User: The target is a T9SS type A sorting domain-containing protein from Hymenobacter, and the binder is a 68-residue minibinder.
Target sequence: MTLPAGVQTVQFYIVANTTAADELWTIDDVTVGSSAPLPVELTAFEALRQNNAVLLKWATASEKNNDRFSVERSADGKDFKAIATVRGSGSTTKTTSYSVTDKEPLTGLNYYRLRQIDTEGQFSYSPVRVVQVGAAAFAYPSPATNRLNVPVALASSAYRVVNSVGQTVLRGVVPASGVVEVSKLPTGSYFLQIGEGKDQVTQRFLRKD
Starting binder: STYILIAEVPTDDLHEVIPMLANNGFEIENVLLDEDEGYAIAKVKYKGKEYTLKLEKKGDTVRVYLVQ

A model of the two together, with the target as the first chain:
Amino acid sequence: MTLPAGVQTVQFYIVANTTAADELWTIDDVTVGSSAPLPVELTAFEALRQNNAVLLKWATASEKNNDRFSVERSADGKDFKAIATVRGSGSTTKTTSYSVTDKEPLTGLNYYRLRQIDTEGQFSYSPVRVVQVGAAAFAYPSPATNRLNVPVALASSAYRVVNSVGQTVLRGVVPASGVVEVSKLPTGSYFLQIGEGKDQVTQRFLRKD
Amino acid sequence: STYILIAEVPTDDLHEVIPMLANNGFEIENVLLDEDEGYAIAKVKYKGKEYTLKLEKKGDTVRVYLVQ
Repeated sequence: MTLPAGVQTVQFYIVANTTAADELWTIDDVTVGSSAPLPVELTAFEALRQNNAVLLKWATASEKNNDRFSVERSADGKDFKAIATVRGSGSTTKTTSYSVTDKEPLTGLNYYRLRQIDTEGQFSYSPVRVVQVGAAAFAYPSPATNRLNVPVALASSAYRVVNSVGQTVLRGVVPASGVVEVSKLPTGSYFLQIGEGKDQVTQRFLRKD
Repeated sequence: STYILIAEVPTDDLHEVIPMLANNGFEIENVLLDEDEGYAIAKVKYKGKEYTLKLEKKGDTVRVYLVQ
């Protein structure tokens, strides 16, 4: 595999092809099951892009007092919102399959998880599935508190931050780190513009305390 | 499977690595991210070829492995 140019800001090293000592440690040291049983035995959870939608599919080997699943979506993996509710099967030892289609996914990265809610109101979460729909946002996170990360390939380019009425409220040059500081901006919606003329790229982001 | 370390990212947040990959030429097809277990498995495309990566949280870093 050939890595892309500009994949850095991190320490690279190649672990030798010979990992016998490391593998022996892994075999000897990893005998504890790291996958403890869940109240719902989730056997699969998939997010599959279908045109401009995302099909979410899951299956259970068993369910115990399961009232419902809440399907949640996030742009950044931290702030999730429910987009659908699917009734559970209560208690069953029969394999059960479920599906929901997100017909209006976010442009860019979509993080999905299931929130399983039992009949007593207690809940647990599935692992997260991430699917890209359309072009990826080039800057993250949104909402941002302190900083935006942009591709390091844009280093040395001029940038501007423009508020909702078109005023430039921040400007500078993208540093080699790719980090743009936005902590000075009030909470609100902004556009990050990098470059000039027809080579300018623009992305909306939210600033949040 | 054989794991080849291809990057260490100085973050303790797996969520930050996914967009970093996307911003560096990886098309993200599907990711399984397990915060409780501290890992992610990503199916990605790079220059038209499909790859499987494993992201593993280790202290203050996330290690990125190519799975073969």
Nothing here has been tested at the bench: the structures and every effect on binding come from a model. The starting binder is the first baseline. Take G25→L. G25 sits in the loop after helix 1 and has no steady contact with the target. Is this replacement predicted to weaken or strengthen the binder's grip?

Model: Strengthen it, by the model's estimate, so L25 joins the baseline. The contacts don't explain why. L25 has no steady target contact either, and as the pose shifts, the binder's I18, F26 and Y51 each lose a contact. All that is certain is that a bulky, greasy side chain now stands where there was none.

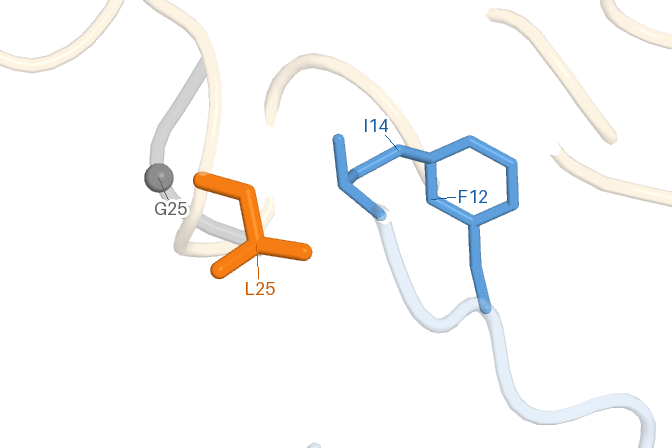
G25→L, with the old binder laid onto the new pose: old side chain gray, new one orange, and the target's F12 and I14 blue. In every panel, a dashed line is a polar contact in that particular model; only those that persist from model to model count as bonds in the text.

User: Next, V31→A. V31 is in strand 2, where its backbone hydrogen-bonds to the backbone of the target's V130 and its side chain rests against that same valine. What is this replacement predicted to do to binding?

Model: Nothing notable; predicted binding holds steady, and the baseline keeps V31. A31 preserves both the backbone pairing and the contact with V130. Alanine is smaller but still nonpolar, which probably explains why so little changes.

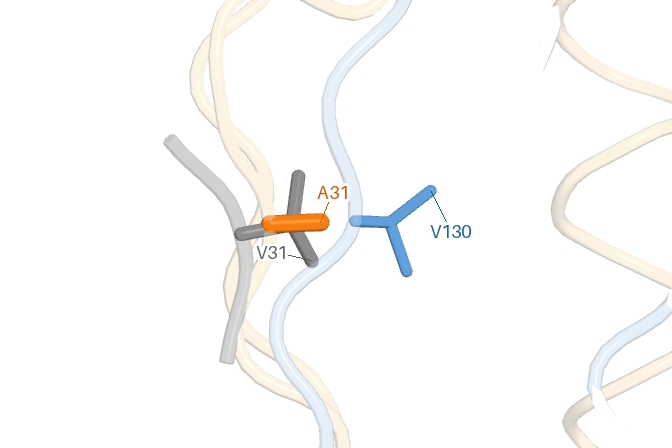
V31→A in strand 2, beside the target's V130.

User: Now K43→G, in strand 3. K43 has no steady contact with the target. Is predicted binding better afterwards, or not?

Model: Not. It's predicted to be worse, so K43 stays. G43 doesn't touch the target either, and I18 even gains a contact with the target's L109, so the interface offers no explanation. The cause may lie within the binder, since glycine is flexible and tends to loosen a strand.

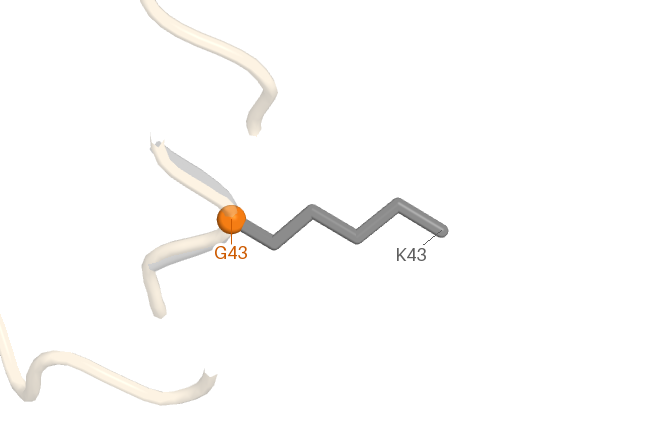
K43→G, with the old binder laid onto the new pose; no target residue is close enough to be drawn.

User: This round has two replacements, I18→L/I41→L. I18, in helix 1, lies against the target's V130 in the baseline, while I41, in strand 3, has no steady target contact. Does the variant bind more tightly than the baseline in the model?

Model: No; predicted binding is far weaker, and both isoleucines stay. The model can't settle on a placement for the variant, so there are no new contacts to compare. Leucine matches isoleucine in size and greasiness and differs only in shape, so the scale of the loss is hard to explain. Nor can it be pinned on either position.

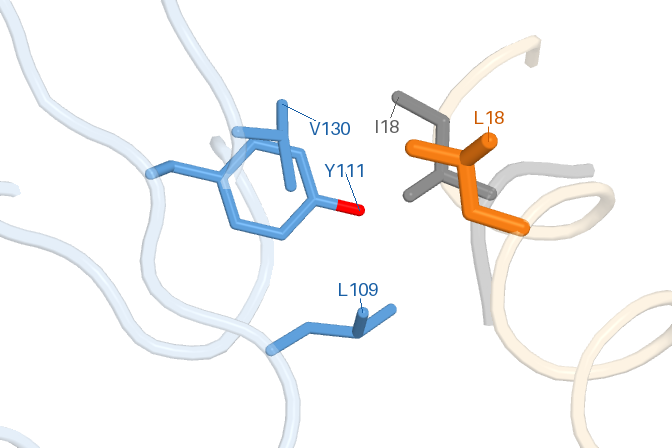
I18→L in helix 1, near the target's L109, Y111 and V130.

User: N30→Q, then. N30 is in strand 2, and its side chain hydrogen-bonds to the backbone of the target's A47 and to the target's R129. Would the model have this replacement weaken or strengthen the grip?

Model: Weaken it, and by a large margin, so the baseline keeps N30. Again the model finds no placement it trusts. Glutamine carries the same amide group on a longer side chain, so the likely problem is fit: the extra length may put the amide out of place for A47 and R129.

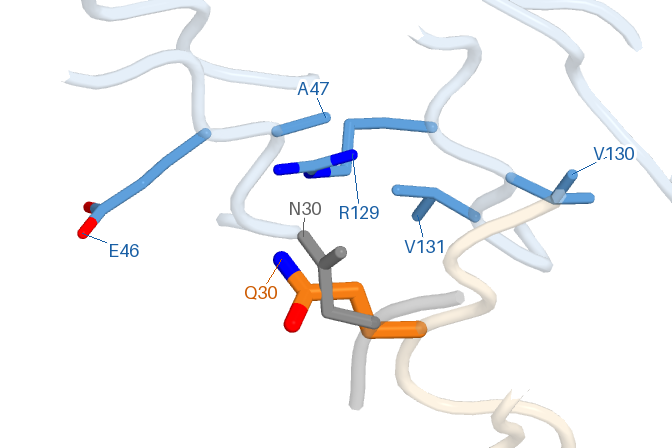
N30→Q in strand 2, with the target's E46, A47, R129, V130 and V131.

User: V31→A comes back with a partner, as V31→A/D34→E. V31 still pairs with V130 and leans on it. D34, further along strand 2, only grazes the target's P127. What does the pair do to predicted binding?

Model: It strengthens it, and both replacements enter the baseline. A31 keeps the contacts V31 had, while E34 now rests firmly against P127, probably because its side chain is longer. Elsewhere, E27 forms a salt bridge with the target's R49, L25 reaches the target's L154, and I18 trades V130 for L109. Since V31→A alone made no notable difference on this same baseline, D34→E looks like the source of the gain, either by itself or through the pairing.

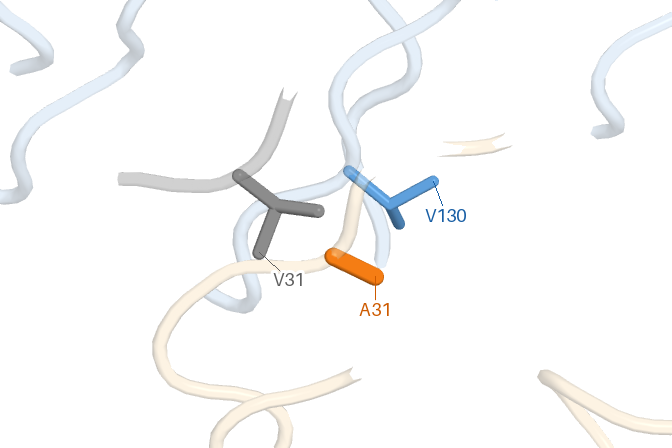
V31→A, from the round that also carries D34→E, beside the target's V130.

User: N23→R. N23 is in helix 1 and only skims the target's A137, F138 and P151. Is binding predicted to be better with arginine there, or not?

Model: Better, yes, and R23 is carried forward. It settles against the target's F138 and Y140. Arginine is long and positively charged, and such a side chain sits well against aromatic rings, which is the likely reason for the gain.

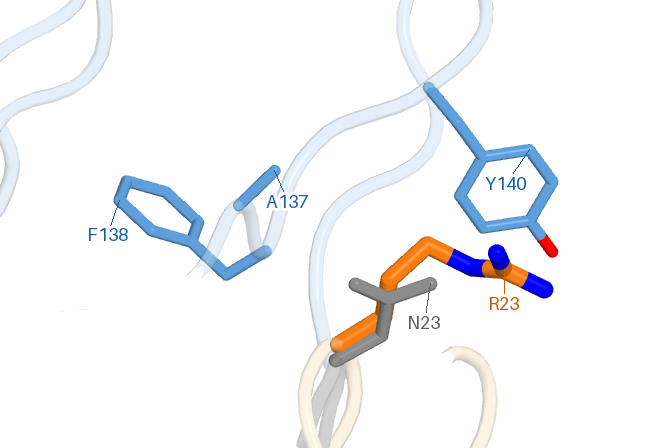
N23→R in helix 1, with the target's A137, F138 and Y140.

User: Another pair, I28→Q/L32→E, both in strand 2. I28 rests on the target's L109, and its backbone hydrogen-bonds to Q132. L32 lies along the target's R129. Does this variant bind more tightly than the baseline, as predicted?

Model: No; predicted binding is far weaker, and I28 and L32 both stay. The model has no reliable placement for the variant. Both replacements put polar groups where greasy side chains met the target, and that is the probable trouble. E32 could in principle attract the positive R129, but any such benefit doesn't rescue the pair. The two effects can't be separated.

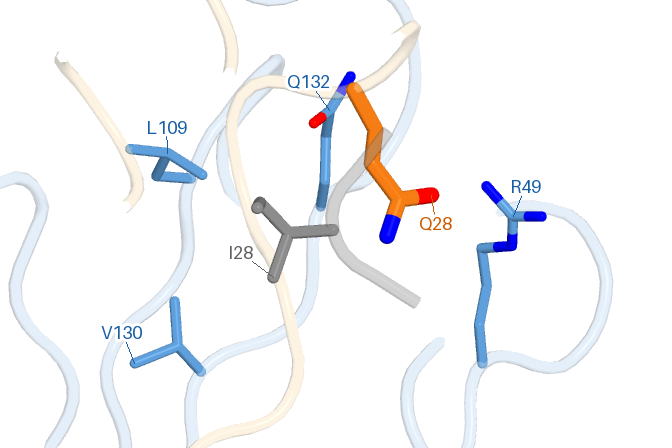
I28→Q, laid onto the earlier design's pose, with the target's R49, L109, V130 and Q132.

User: P19→E/E34→F. P19, in helix 1, packs against the target's L109, and E34 rests on P127. Should this pair weaken or strengthen the predicted grip?

Model: Strengthen it, so E19 and F34 both join the baseline. E19 makes only passing contact with the target's D76, L109 and Y111, but the neighboring A22 now meets L109. F34 stays against P127, where an aromatic ring plausibly suits a proline better than a charged acid does. No round tests either replacement alone, so the credit stays shared.

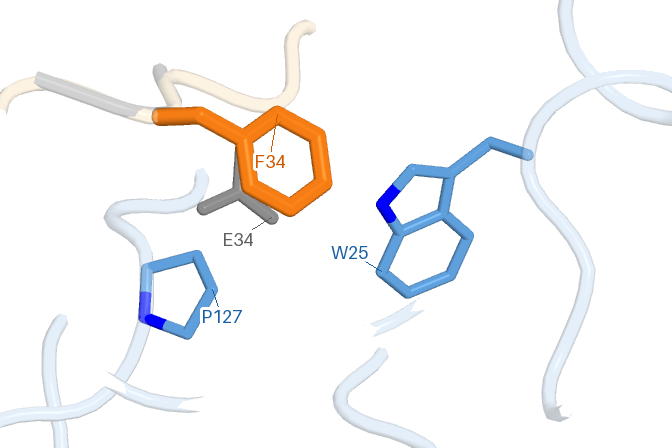
E34→F, with the old binder laid onto the new pose, near the target's W25 and P127.

User: Back to position 31, with A31→Q. A31 holds the backbone pairing with V130 and touches its side chain. What is glutamine predicted to do to binding there?

Model: It weakens it severely, and A31 stays. The model can't place the variant with any confidence. Valine and alanine, both nonpolar and fairly small, performed alike here, so the likely fault is glutamine's longer, polar side chain pressed toward a greasy valine.

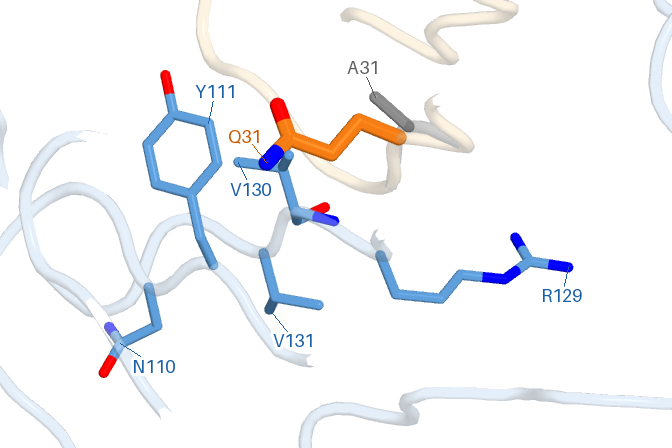
A31→Q, laid onto the earlier design's pose, with the target's N110, Y111, R129, V130 and V131.

User: V67→A, near the end of the chain in strand 5. V67 has no steady target contact. Is predicted binding better after it, or not?

Model: Not better; unchanged, so the baseline still has V67. A67 makes no steady contact either. The pose moves a little, but trimming a side chain that the target hardly meets appears to cost nothing.

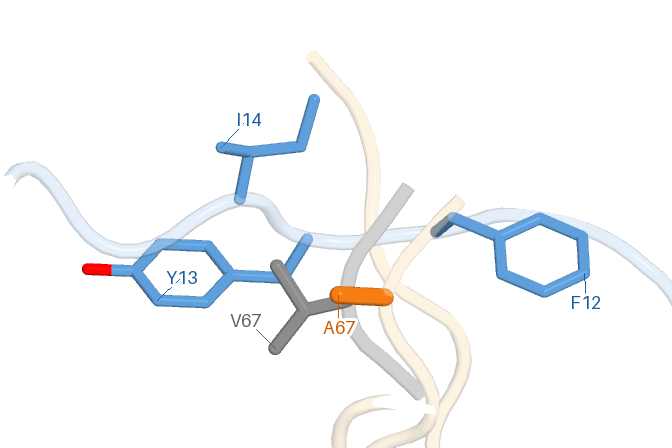
V67→A, with the old binder laid onto the new pose, near the target's F12, Y13 and I14.

User: R23→L/Y46→Q. R23 lies against the target's F138 and Y140. Y46, in strand 3, rests on the target's Q11 and I14. Does the model see this variant binding more tightly than the baseline?

Model: No; predicted binding is weaker, and R23 and Y46 remain. L23 only brushes A137, F138 and P151. Q46 gives up its predecessor's contacts for a side-chain hydrogen bond to the backbone of the target's T2, and I28 gains V130. Losing arginine's reach and charge, tyrosine's ring, or both could account for the drop, but this round can't say which.

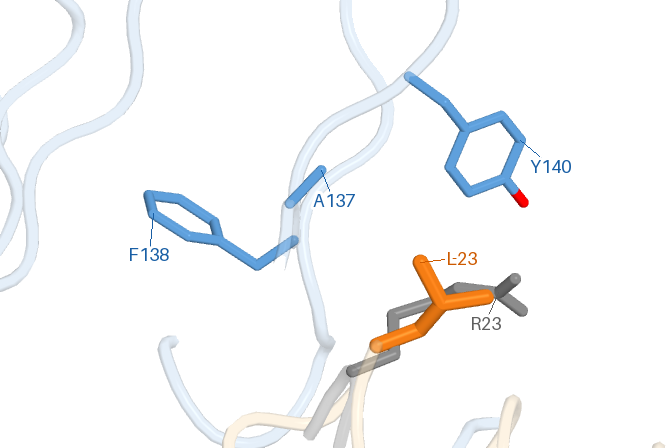
R23→L in helix 1, with the target's A137, F138 and Y140.

User: L32→M/L53→R. L32 lies against the target's R129, and L53, in strand 4, has no steady target contact. Would these weaken or strengthen the predicted grip?

Model: Weaken it, by a wide margin, so both leucines stay. M32 still rests on R129, and R53 touches nothing steadily. The damage shows elsewhere: I18 loses L109, L33 loses V130, and N30 loses its hydrogen bond to R129, while I28 gains V130. Those losses fit the result, but they don't reveal which replacement causes them.

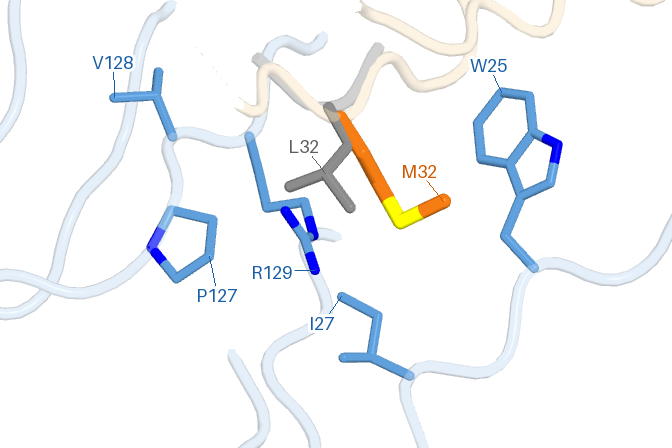
L32→M in strand 2, with the target's W25, I27, P127, V128 and R129.

User: I6→V/F34→Y. I6, in strand 1, packs against the target's V10 and Y13, and F34 sits on P127. What is the predicted effect on binding?

Model: Nothing notable; the prediction holds steady and the baseline is kept. V6 loses steady contact with the target, while Y34 stays against P127. Tyrosine keeps the aromatic ring, which probably explains why position 34 tolerates it. A small loss at one site could still be masking a small gain at the other.

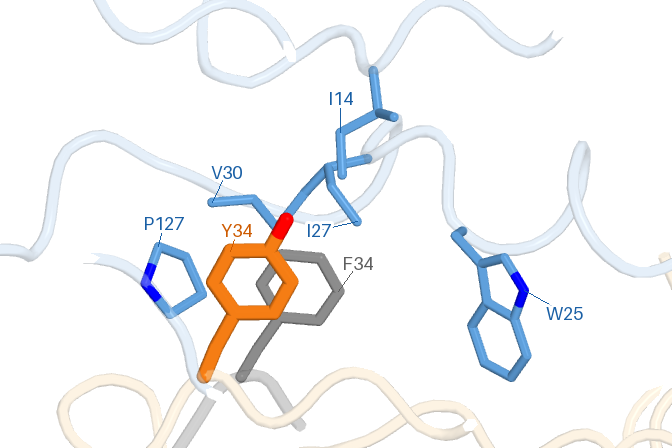
F34→Y in strand 2, with the target's I14, W25, I27, V30 and P127.

User: R23→W/Y51→F. R23 still covers F138 and Y140, and Y51, in strand 4, leans on the target's I14. Is binding predicted to improve with this pair, or not?

Model: Not. It's predicted to be worse, so R23 and Y51 stay. The contacts don't explain it: W23 keeps F138 and Y140 and adds a side-chain hydrogen bond to F138's backbone, and F51 still meets I14. One possible reason is the loss of arginine's positive charge, but Y51→F may contribute too.

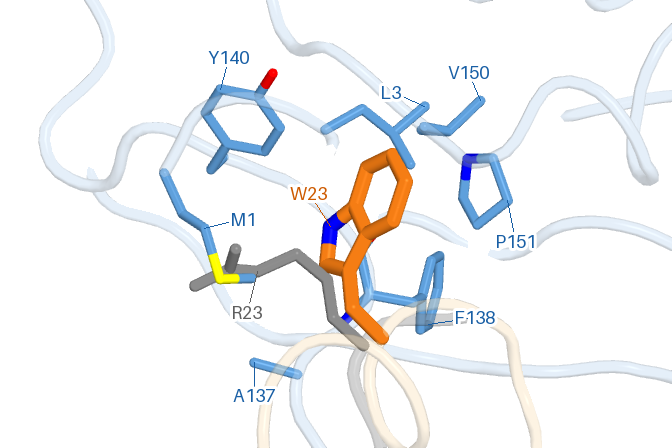
R23→W in helix 1, with the target's M1, L3, A137, F138, Y140, V150 and P151.

User: Which design stands at the end, and what does this target want from a binder?

Model: The baseline after the P19→E/E34→F round is the overall best. It differs from the start by P19→E, N23→R, G25→L, V31→A and D34→F, and it is predicted to bind far better than the start.
Final binder: STYILIAEVPTDDLHEVIEMLARNLFEIENALLFEDEGYAIAKVKYKGKEYTLKLEKKGDTVRVYLVQ

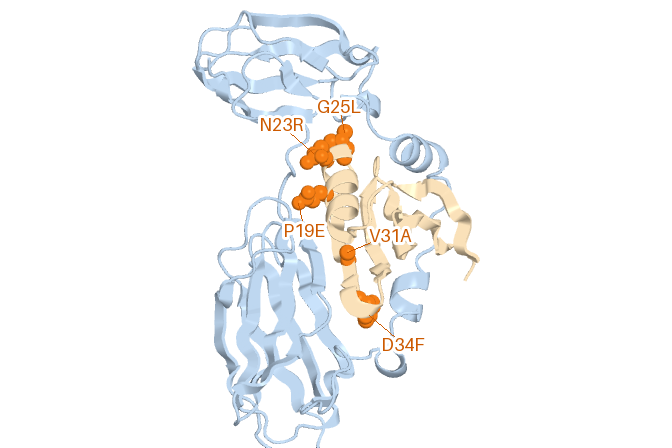
The whole final complex, with the target pale blue, the binder pale orange, and the side chains that differ from the start shown as orange spheres.

The predictions favor a binder whose strand 2 lies along the target's V128–Q132 stretch. At 31, keep a small nonpolar residue: valine and alanine do equally well, and glutamine fails. At 30, keep asparagine, whose side chain reaches A47 and R129; the longer glutamine fails. Greasy residues look right at 28 and 32, though both were changed only alongside other positions. At 34, a side chain that covers P127 is favored, and an aromatic one seems to serve well.

Helix 1 should offer arginine at 23, facing F138 and Y140; leucine and tryptophan both came out worse there, each with a second change. Isoleucine at 18, against L109, is the safer choice. Leucine at 25 is favored, and in the final model it touches F138 and L154. Y46 and Y51 supply rings near I14, and replacing either is unpromising, though neither was tested alone.

Opposite charges also meet in the final model, D13 with the target's K78 and E27 with its R49. Neither was varied, but keeping them is sensible.

What to avoid is polar or longer side chains facing V130, and glycine at 43, even though K43 never touches the target. Position 67 is more forgiving.